A lone aspartate sat on a strand at this binding site, among methionines, tyrosines and aliphatic side chains. The target was a DUF1828 domain-containing protein from Clostridium, possibly just one domain of it, and the binder was a nanobody. All structures and outcomes here came from a prediction model and were not tested experimentally.

Target: MEIKFNGQNCNIIFSKYENGNTEFKIYDENGKAILSPTVDIGYKMNKEYVTLKNRDMTDSLGKELQEAGVLLKKMDSVTLEHSGALSIYILTDKARENL

Starting nanobody: QVQLQESGGGLVQAGGSLTLSCAVSGLTSSVSTAGWFRQAPGKEREFVAAITKFGVVAYYTDSVKGRFTISRDNAKNTVFLQMNSLKPEDTAVYYCAAILPRDGLLSVKAKDYDYWGQGTQVTVSS

The predicted pose of the binder on its target:
Amino acid sequence: MEIKFNGQNCNIIFSKYENGNTEFKIYDENGKAILSPTVDIGYKMNKEYVTLKNRDMTDSLGKELQEAGVLLKKMDSVTLEHSGALSIYILTDKARENL
Amino acid sequence: QVQLQESGGGLVQAGGSLTLSCAVSGLTSSVSTAGWFRQAPGKEREFVAAITKFGVVAYYTDSVKGRFTISRDNAKNTVFLQMNSLKPEDTAVYYCAAILPRDGLLSVKAKDYDYWGQGTQVTVSS
């Protein structure tokens, strides 16, 4: 899936964690890995959901991926024993074509 | 004030099925994580299943996986537990429980649940 991310043309490649949860990674035009934005919370979710690594309180990564047409909207927030709140997003219809 | 009211308990034969319901009243935003605990006579209350506010995550204790399904209907403020392939060891009082609206805490510990129902008896005969 081709997107514009941080002003650059990038590709998103979807895969699965061991439990079947959806994972994706972002690559530059030359195929070099830029970012692995997803995390596996250890609980099974439907394939249309992803959990983002959250590095700050503003969910700025999630907003950028919504603007890029990857994420449709934030669906839930979950807290694990040893982490802060993590945001769960639903993928856009276009992104789901790559699952 | 949040109130939880269970229904659907009763007597059923081993291998049978039962559906428990939990009606949530009070706070219009509903609670975040909601779930079920159970307590057999002489035992501590144990976690059975829980589901996050929007149903994105549902999780279970190992002994009920594949047999029990938790779901919720937020329009009706109701949480359900579908119990299939029931065994005599599933006999217990089943309690609905919920966590206040905050970051969707994922927990299997009774101490983390803020609201509790009065319980409904499930008895599985052999």

Numbering ran sequentially along each chain, without an antibody scheme. In the starting model, the nanobody's CDR2 met that aspartate, Asp76, through Thr52 and Phe54, while its Val56, Val57 and Tyr59 covered a patch formed by target Tyr43, Met45, Tyr49 and Ile88. CDR3 paired its backbone with target Val78 and Thr79, and its Lys109 formed a salt bridge with target Glu81. Each variant was built on, and compared with, the best design so far, the incumbent.

## Position 59

Y59M, in CDR2, left the modelled interface about as good as before. Methionine lay against target Tyr43 as the tyrosine had, suggesting that an aromatic ring was not essential. Binder Val57 reached target Ile41, and the backbone at binder positions 54 and 56 gained hydrogen bonds to Asp76, but with no net benefit. The starting design remained the incumbent.

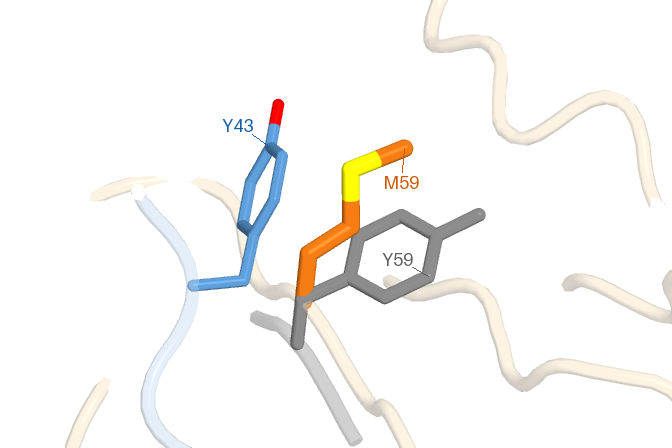
Y59M beside target Tyr43, with the old side chain in gray, the new one in orange and the target's residues in blue. These views use one predicted model apiece and draw its polar contacts as dashes; the text counts only contacts that most of the models share.

## Position 54

With F54G, the modelled interface improved, and this variant became the incumbent. The CDR2 phenylalanine had rested on target Asp76, a poor partner for a hydrophobic ring. Without it, the backbone of binder Gly54, Gly55 and Val56 hydrogen-bonded to the aspartate, although binder Leu105 lost its packing on target Thr79. Glycine probably let the loop close around the carboxylate, which backbone amides are well suited to cradle.

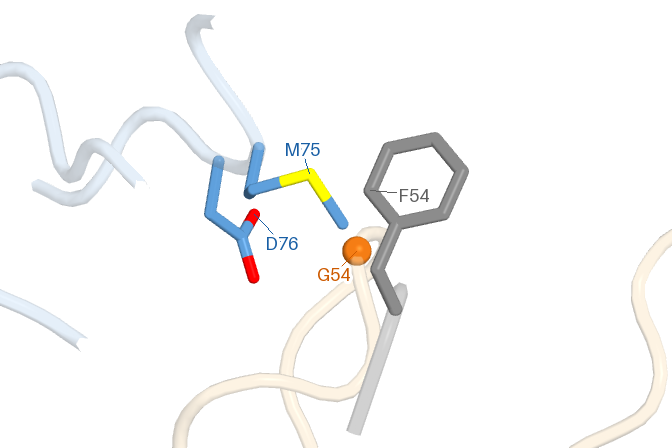
F54G with target Met75 and Asp76.

## Position 106

L106P was a poorer predicted binder. In CDR3, Leu106 had nestled against target Tyr43, Val78 and Leu80 and bonded backbone to backbone with Thr79. Proline made no lasting contact, and binder Asp103 and Gly104 also lost their main-chain bonds to Thr79, though Leu105 reached target Leu80. Proline's rigid ring and missing amide hydrogen likely disrupted the pairing.

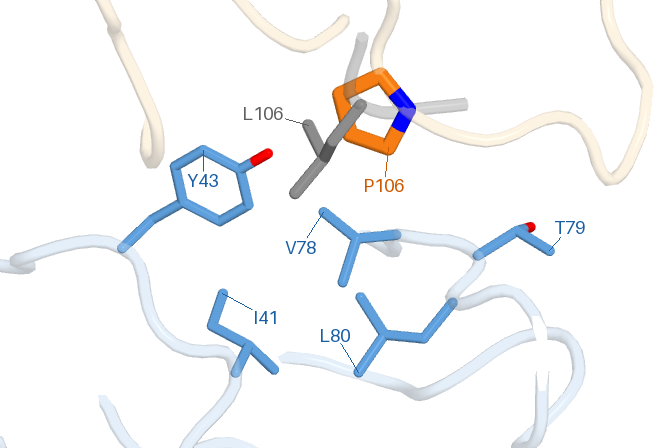
L106P with target Ile41, Tyr43, Val78, Thr79 and Leu80.

## Position 54 again

G54E was expected to reduce affinity. Glutamate leaned on target Asp76, and the backbone bonds to it from binder positions 54 through 56 disappeared. Binder Val56 also left target Met45, while Leu105 regained Thr79. Both the extra bulk and the meeting of like charges plausibly hurt, and Gly54 stayed.

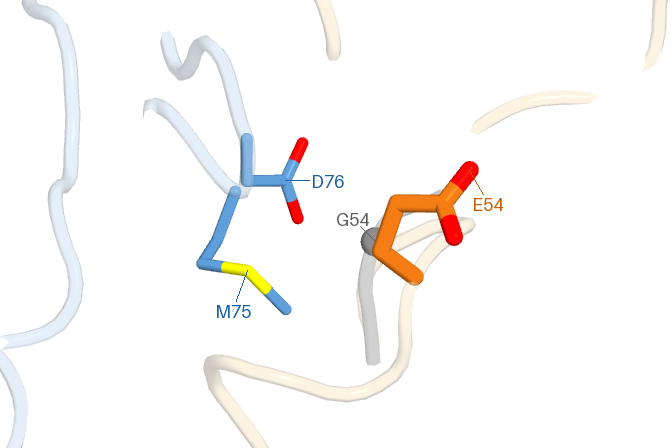
G54E near target Met75 and Asp76.

## Position 59 again

The modelled interface deteriorated with Y59G. Glycine only grazed target Tyr43, which the tyrosine had covered. Binder Val57 picked up target Ile41, but Val56 lost Met45 and Asp103 lost its main-chain bond to Thr79. Since methionine had been tolerated, this position seemed to need a side chain large enough to reach Tyr43.

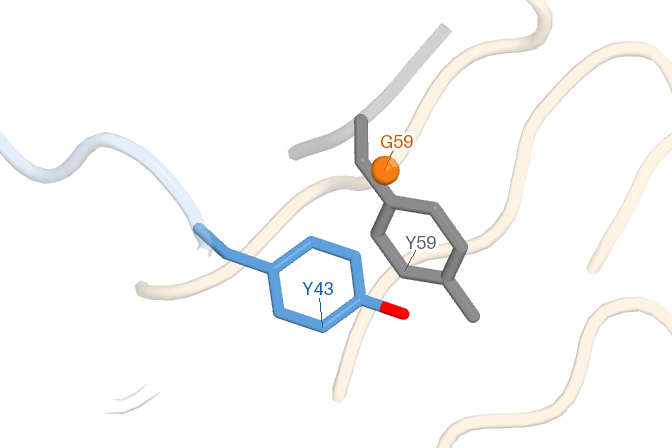
Y59G opposite target Tyr43.

## Position 56

V56Q made a far poorer predicted binder. In the incumbent, this CDR2 valine sat among target Met45, Tyr49, Met75, Asp76 and Ile88. The variant could not be placed reliably, so its contacts were unknown. A longer, polar side chain presumably fitted badly into that mostly hydrophobic hollow.

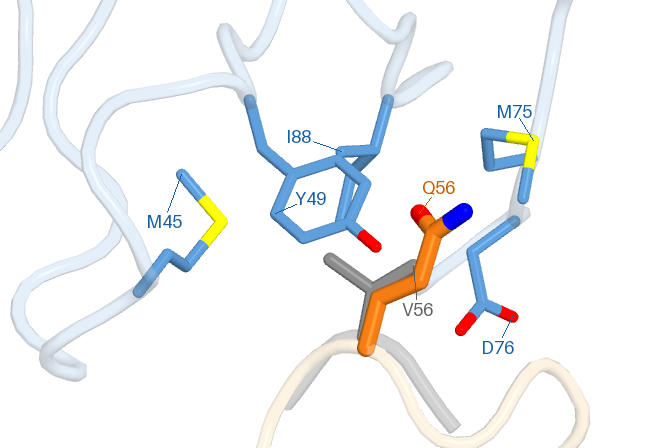
V56Q laid onto the earlier design's pose, among target Met45, Tyr49, Met75, Asp76 and Ile88.

## Position 106 again

L106F was expected to enhance affinity, and it joined Gly54 in a new incumbent. Phenylalanine kept the leucine's contacts with target Tyr43 and Val78 and the backbone bond to Thr79. It gave up Leu80, however, and binder Asp103 lost its main-chain bond to Thr79. The contacts alone did not explain the gain, though a broad ring may suit the surface beside Tyr43 better.

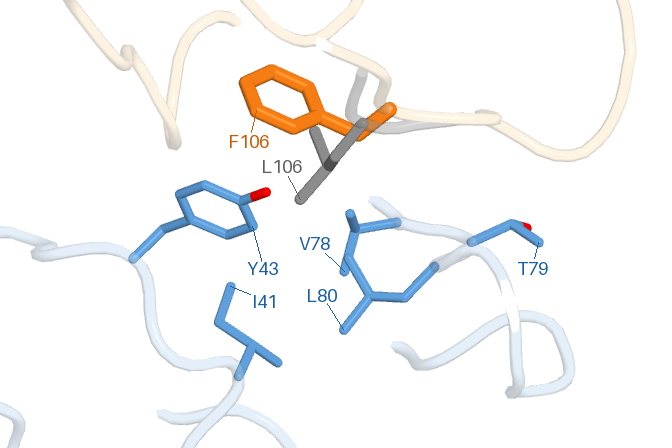
L106F with target Ile41, Tyr43, Val78, Thr79 and Leu80.

## Positions 56 and 109

With V56A+K109E, the modelled interface deteriorated sharply. Alanine still touched target Tyr49, Asp76 and Ile88 but no longer reached Met45 or Met75. In CDR3, the charge reversal abolished the salt bridge to target Glu81. Binder Phe106 also lost target Val78, while Lys53 gained a backbone bond to Asp76. An underfilled hollow and like-charge repulsion were both plausible causes, and could not be separated.

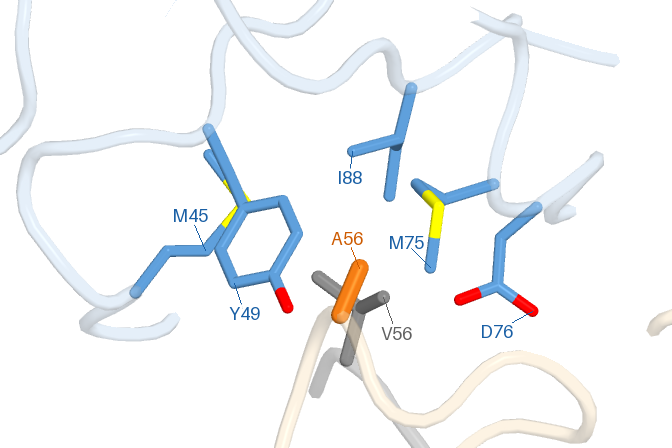
V56A among target Met45, Tyr49, Met75, Asp76 and Ile88.

## Positions 52 and 104

T52M+G104A was expected to reduce affinity greatly, and yielded no dependable binding pose. Binder Thr52 had hydrogen-bonded to target Asp76, and Gly104 had paired with the backbone of Thr79. Methionine has no hydroxyl to offer the aspartate, and alanine may have constrained CDR3, but neither mutation was tested alone.

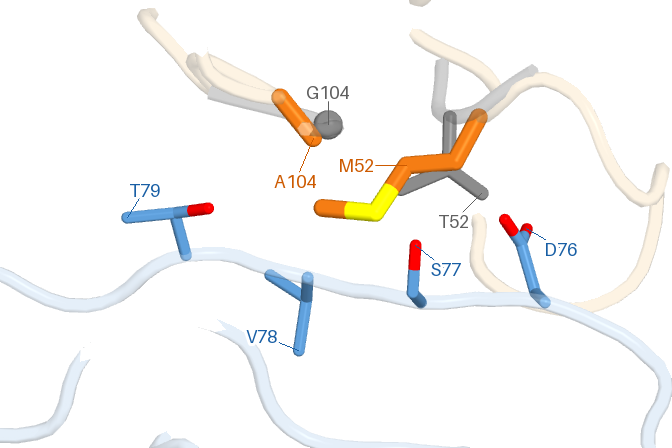
T52M+G104A with target Asp76, Ser77, Val78 and Thr79.

## Positions 57 and 106

V57L+F106G was a much poorer predicted binder, with an uncertain position on the target. Binder Val57 had contacted target Tyr43 and Met45, and Phe106 had covered Tyr43 and Val78. Removing the ring probably left a hydrophobic surface bare, although leucine's different shape could also have contributed.

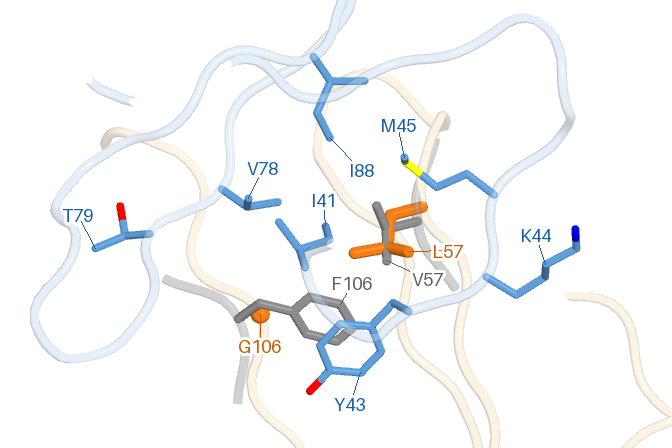
V57L+F106G with target Ile41, Tyr43, Met45, Val78 and Thr79.

## Position 104

G104Q caused the modelled interface to deteriorate. Glutamine preserved the glycine's backbone bond to target Thr79 and even added a hydrogen bond to Ser77, so the contacts gave no clear reason. Perhaps this part of CDR3 needed glycine's conformational freedom, and Gly104 was retained.

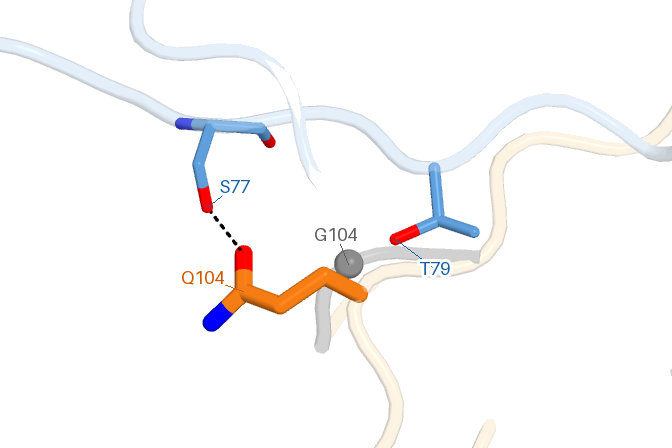
G104Q beside target Ser77 and Thr79.

## Positions 54 and 57

For G54V+V57R, predicted affinity fell steeply. The model found no convincing placement, whereas binder Gly54 had bonded to target Asp76 and Val57 had rested on Tyr43 and Met45. A branched side chain may have crowded the loop around the aspartate, and arginine brought charge to a hydrophobic patch. Either or both could have been responsible.

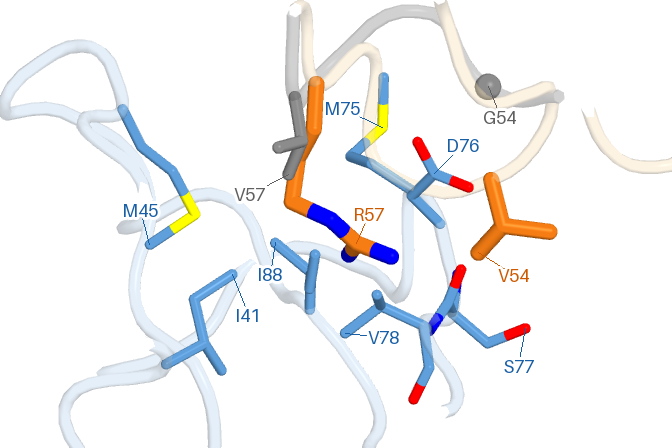
G54V+V57R laid onto the earlier design's pose, with target Ile41, Met45, Met75, Asp76, Val78 and Ile88.

## Positions 54 and 106

G54R+F106L left the modelled interface far worse. Arginine lay against target Met75 and hydrogen-bonded to its backbone, while binder positions 54 through 56 lost their backbone bonds to Asp76. Leucine recovered its earlier contacts, including target Leu80. Reverting Phe106 presumably explained part of the decline, but its size suggested that even a positive side chain was a poor substitute for Gly54.

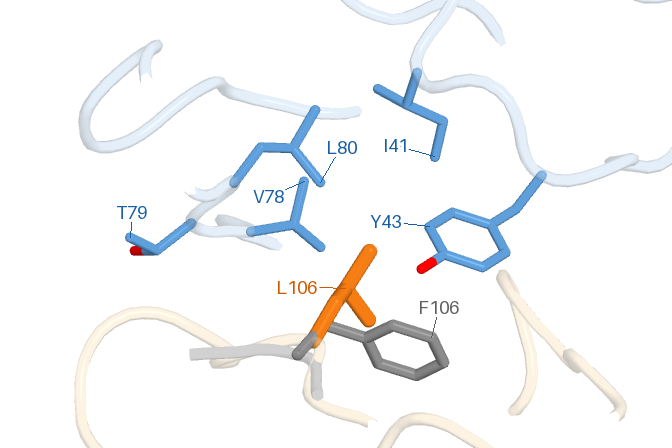
F106L with target Ile41, Tyr43, Val78, Thr79 and Leu80.

## Positions 56 and 105

V56T+L105G was a poorer predicted binder. Threonine, close to valine in shape, kept most of its contacts and added a hydrogen bond to target Asp76, but lost Met45. Binder position 105 only brushed target Thr79 before and after, and Phe106 slipped off Val78. A hydroxyl in the hollow or a floppier CDR3 might have outweighed the new bond.

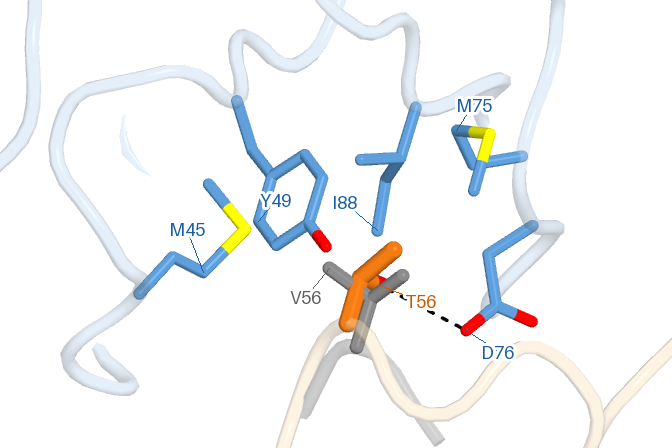
V56T among target Met45, Tyr49, Met75, Asp76 and Ile88.

## Positions 52 and 107

The modelled interface improved with T52S+S107T, which became the incumbent. Serine kept the hydrogen bond to target Asp76, and CDR3 position 107 had no persistent target contact with either side chain. Binder Val57 gained target Ile41, while Asp103 lost a remaining backbone hydrogen bond to Thr79. The loops may have settled more comfortably, but neither mutation could be credited individually.

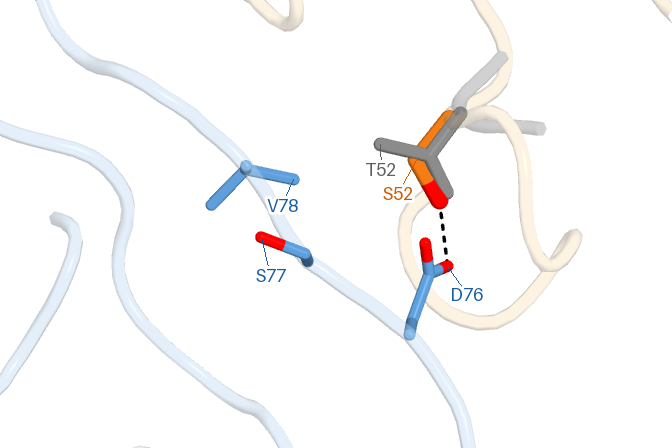
T52S with target Asp76, Ser77 and Val78.

## Position 112

D112H made essentially no difference to predicted affinity. The CDR3 aspartate had no stable contact with the target, whereas histidine hydrogen-bonded to Glu81, which binder Leu105 now also touched. Such a bond at the rim may gain little in competition with water. The incumbent was unchanged.

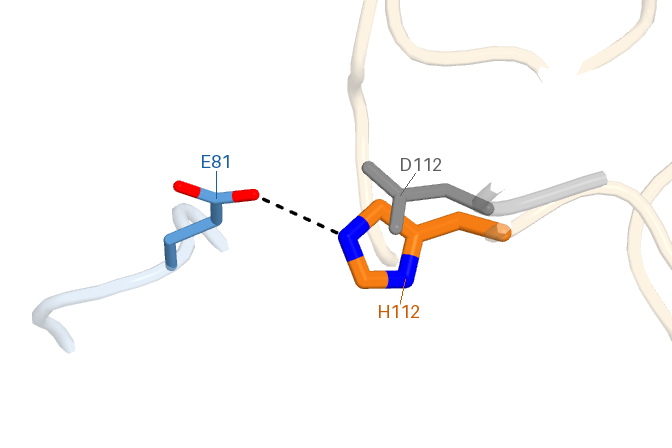
D112H beside target Glu81.

## What the predictions favored

The best design carried T52S+F54G+L106F+S107T. It was a far better predicted binder than the start, and its interface was modelled with confidence.

Final nanobody: QVQLQESGGGLVQAGGSLTLSCAVSGLTSSVSTAGWFRQAPGKEREFVAAISKGGVVAYYTDSVKGRFTISRDNAKNTVFLQMNSLKPEDTAVYYCAAILPRDGLFTVKAKDYDYWGQGTQVTVSS

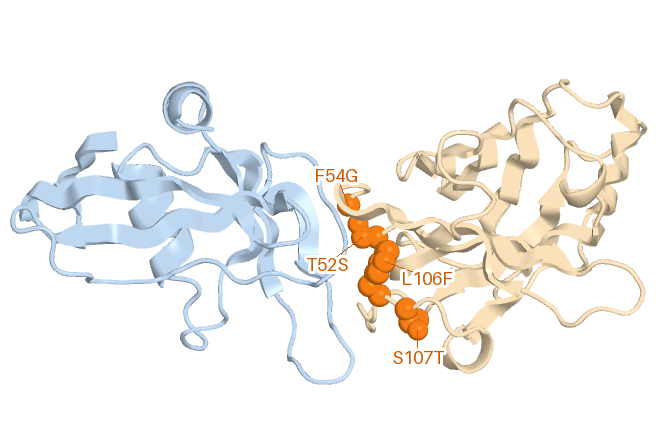
The whole final complex, with the target in pale blue, the nanobody in pale orange and the side chains that differ from the start as orange spheres.

Around target Asp76, the predictions favored a small hydroxyl side chain at binder position 52 and glycine at 54, with the backbone of residues 54 through 56 bonding to the carboxylate. Every other residue tried at 54 belonged to a poorer design, whatever its charge.

On the neighboring hydrophobic surface, they favored binder Val56 against target Tyr49 and Met75, Val57 against Ile41, Tyr43 and Met45, and a large side chain, tyrosine or methionine, at binder position 59 over Tyr43. In CDR3, they favored Gly104 and Phe106 pairing with the backbone of target Thr79, with the ring covering Tyr43 and Val78. Binder Lys109 kept its salt bridge to target Glu81, though its value was never isolated.

The clearest things to avoid were a side chain at binder position 54, glutamine at 56 or 104, glycine at 59 and proline at 106. Extra hydrogen bonds did not by themselves improve the predictions, which appeared to reward close hydrophobic packing and loops free to present their backbones to the target.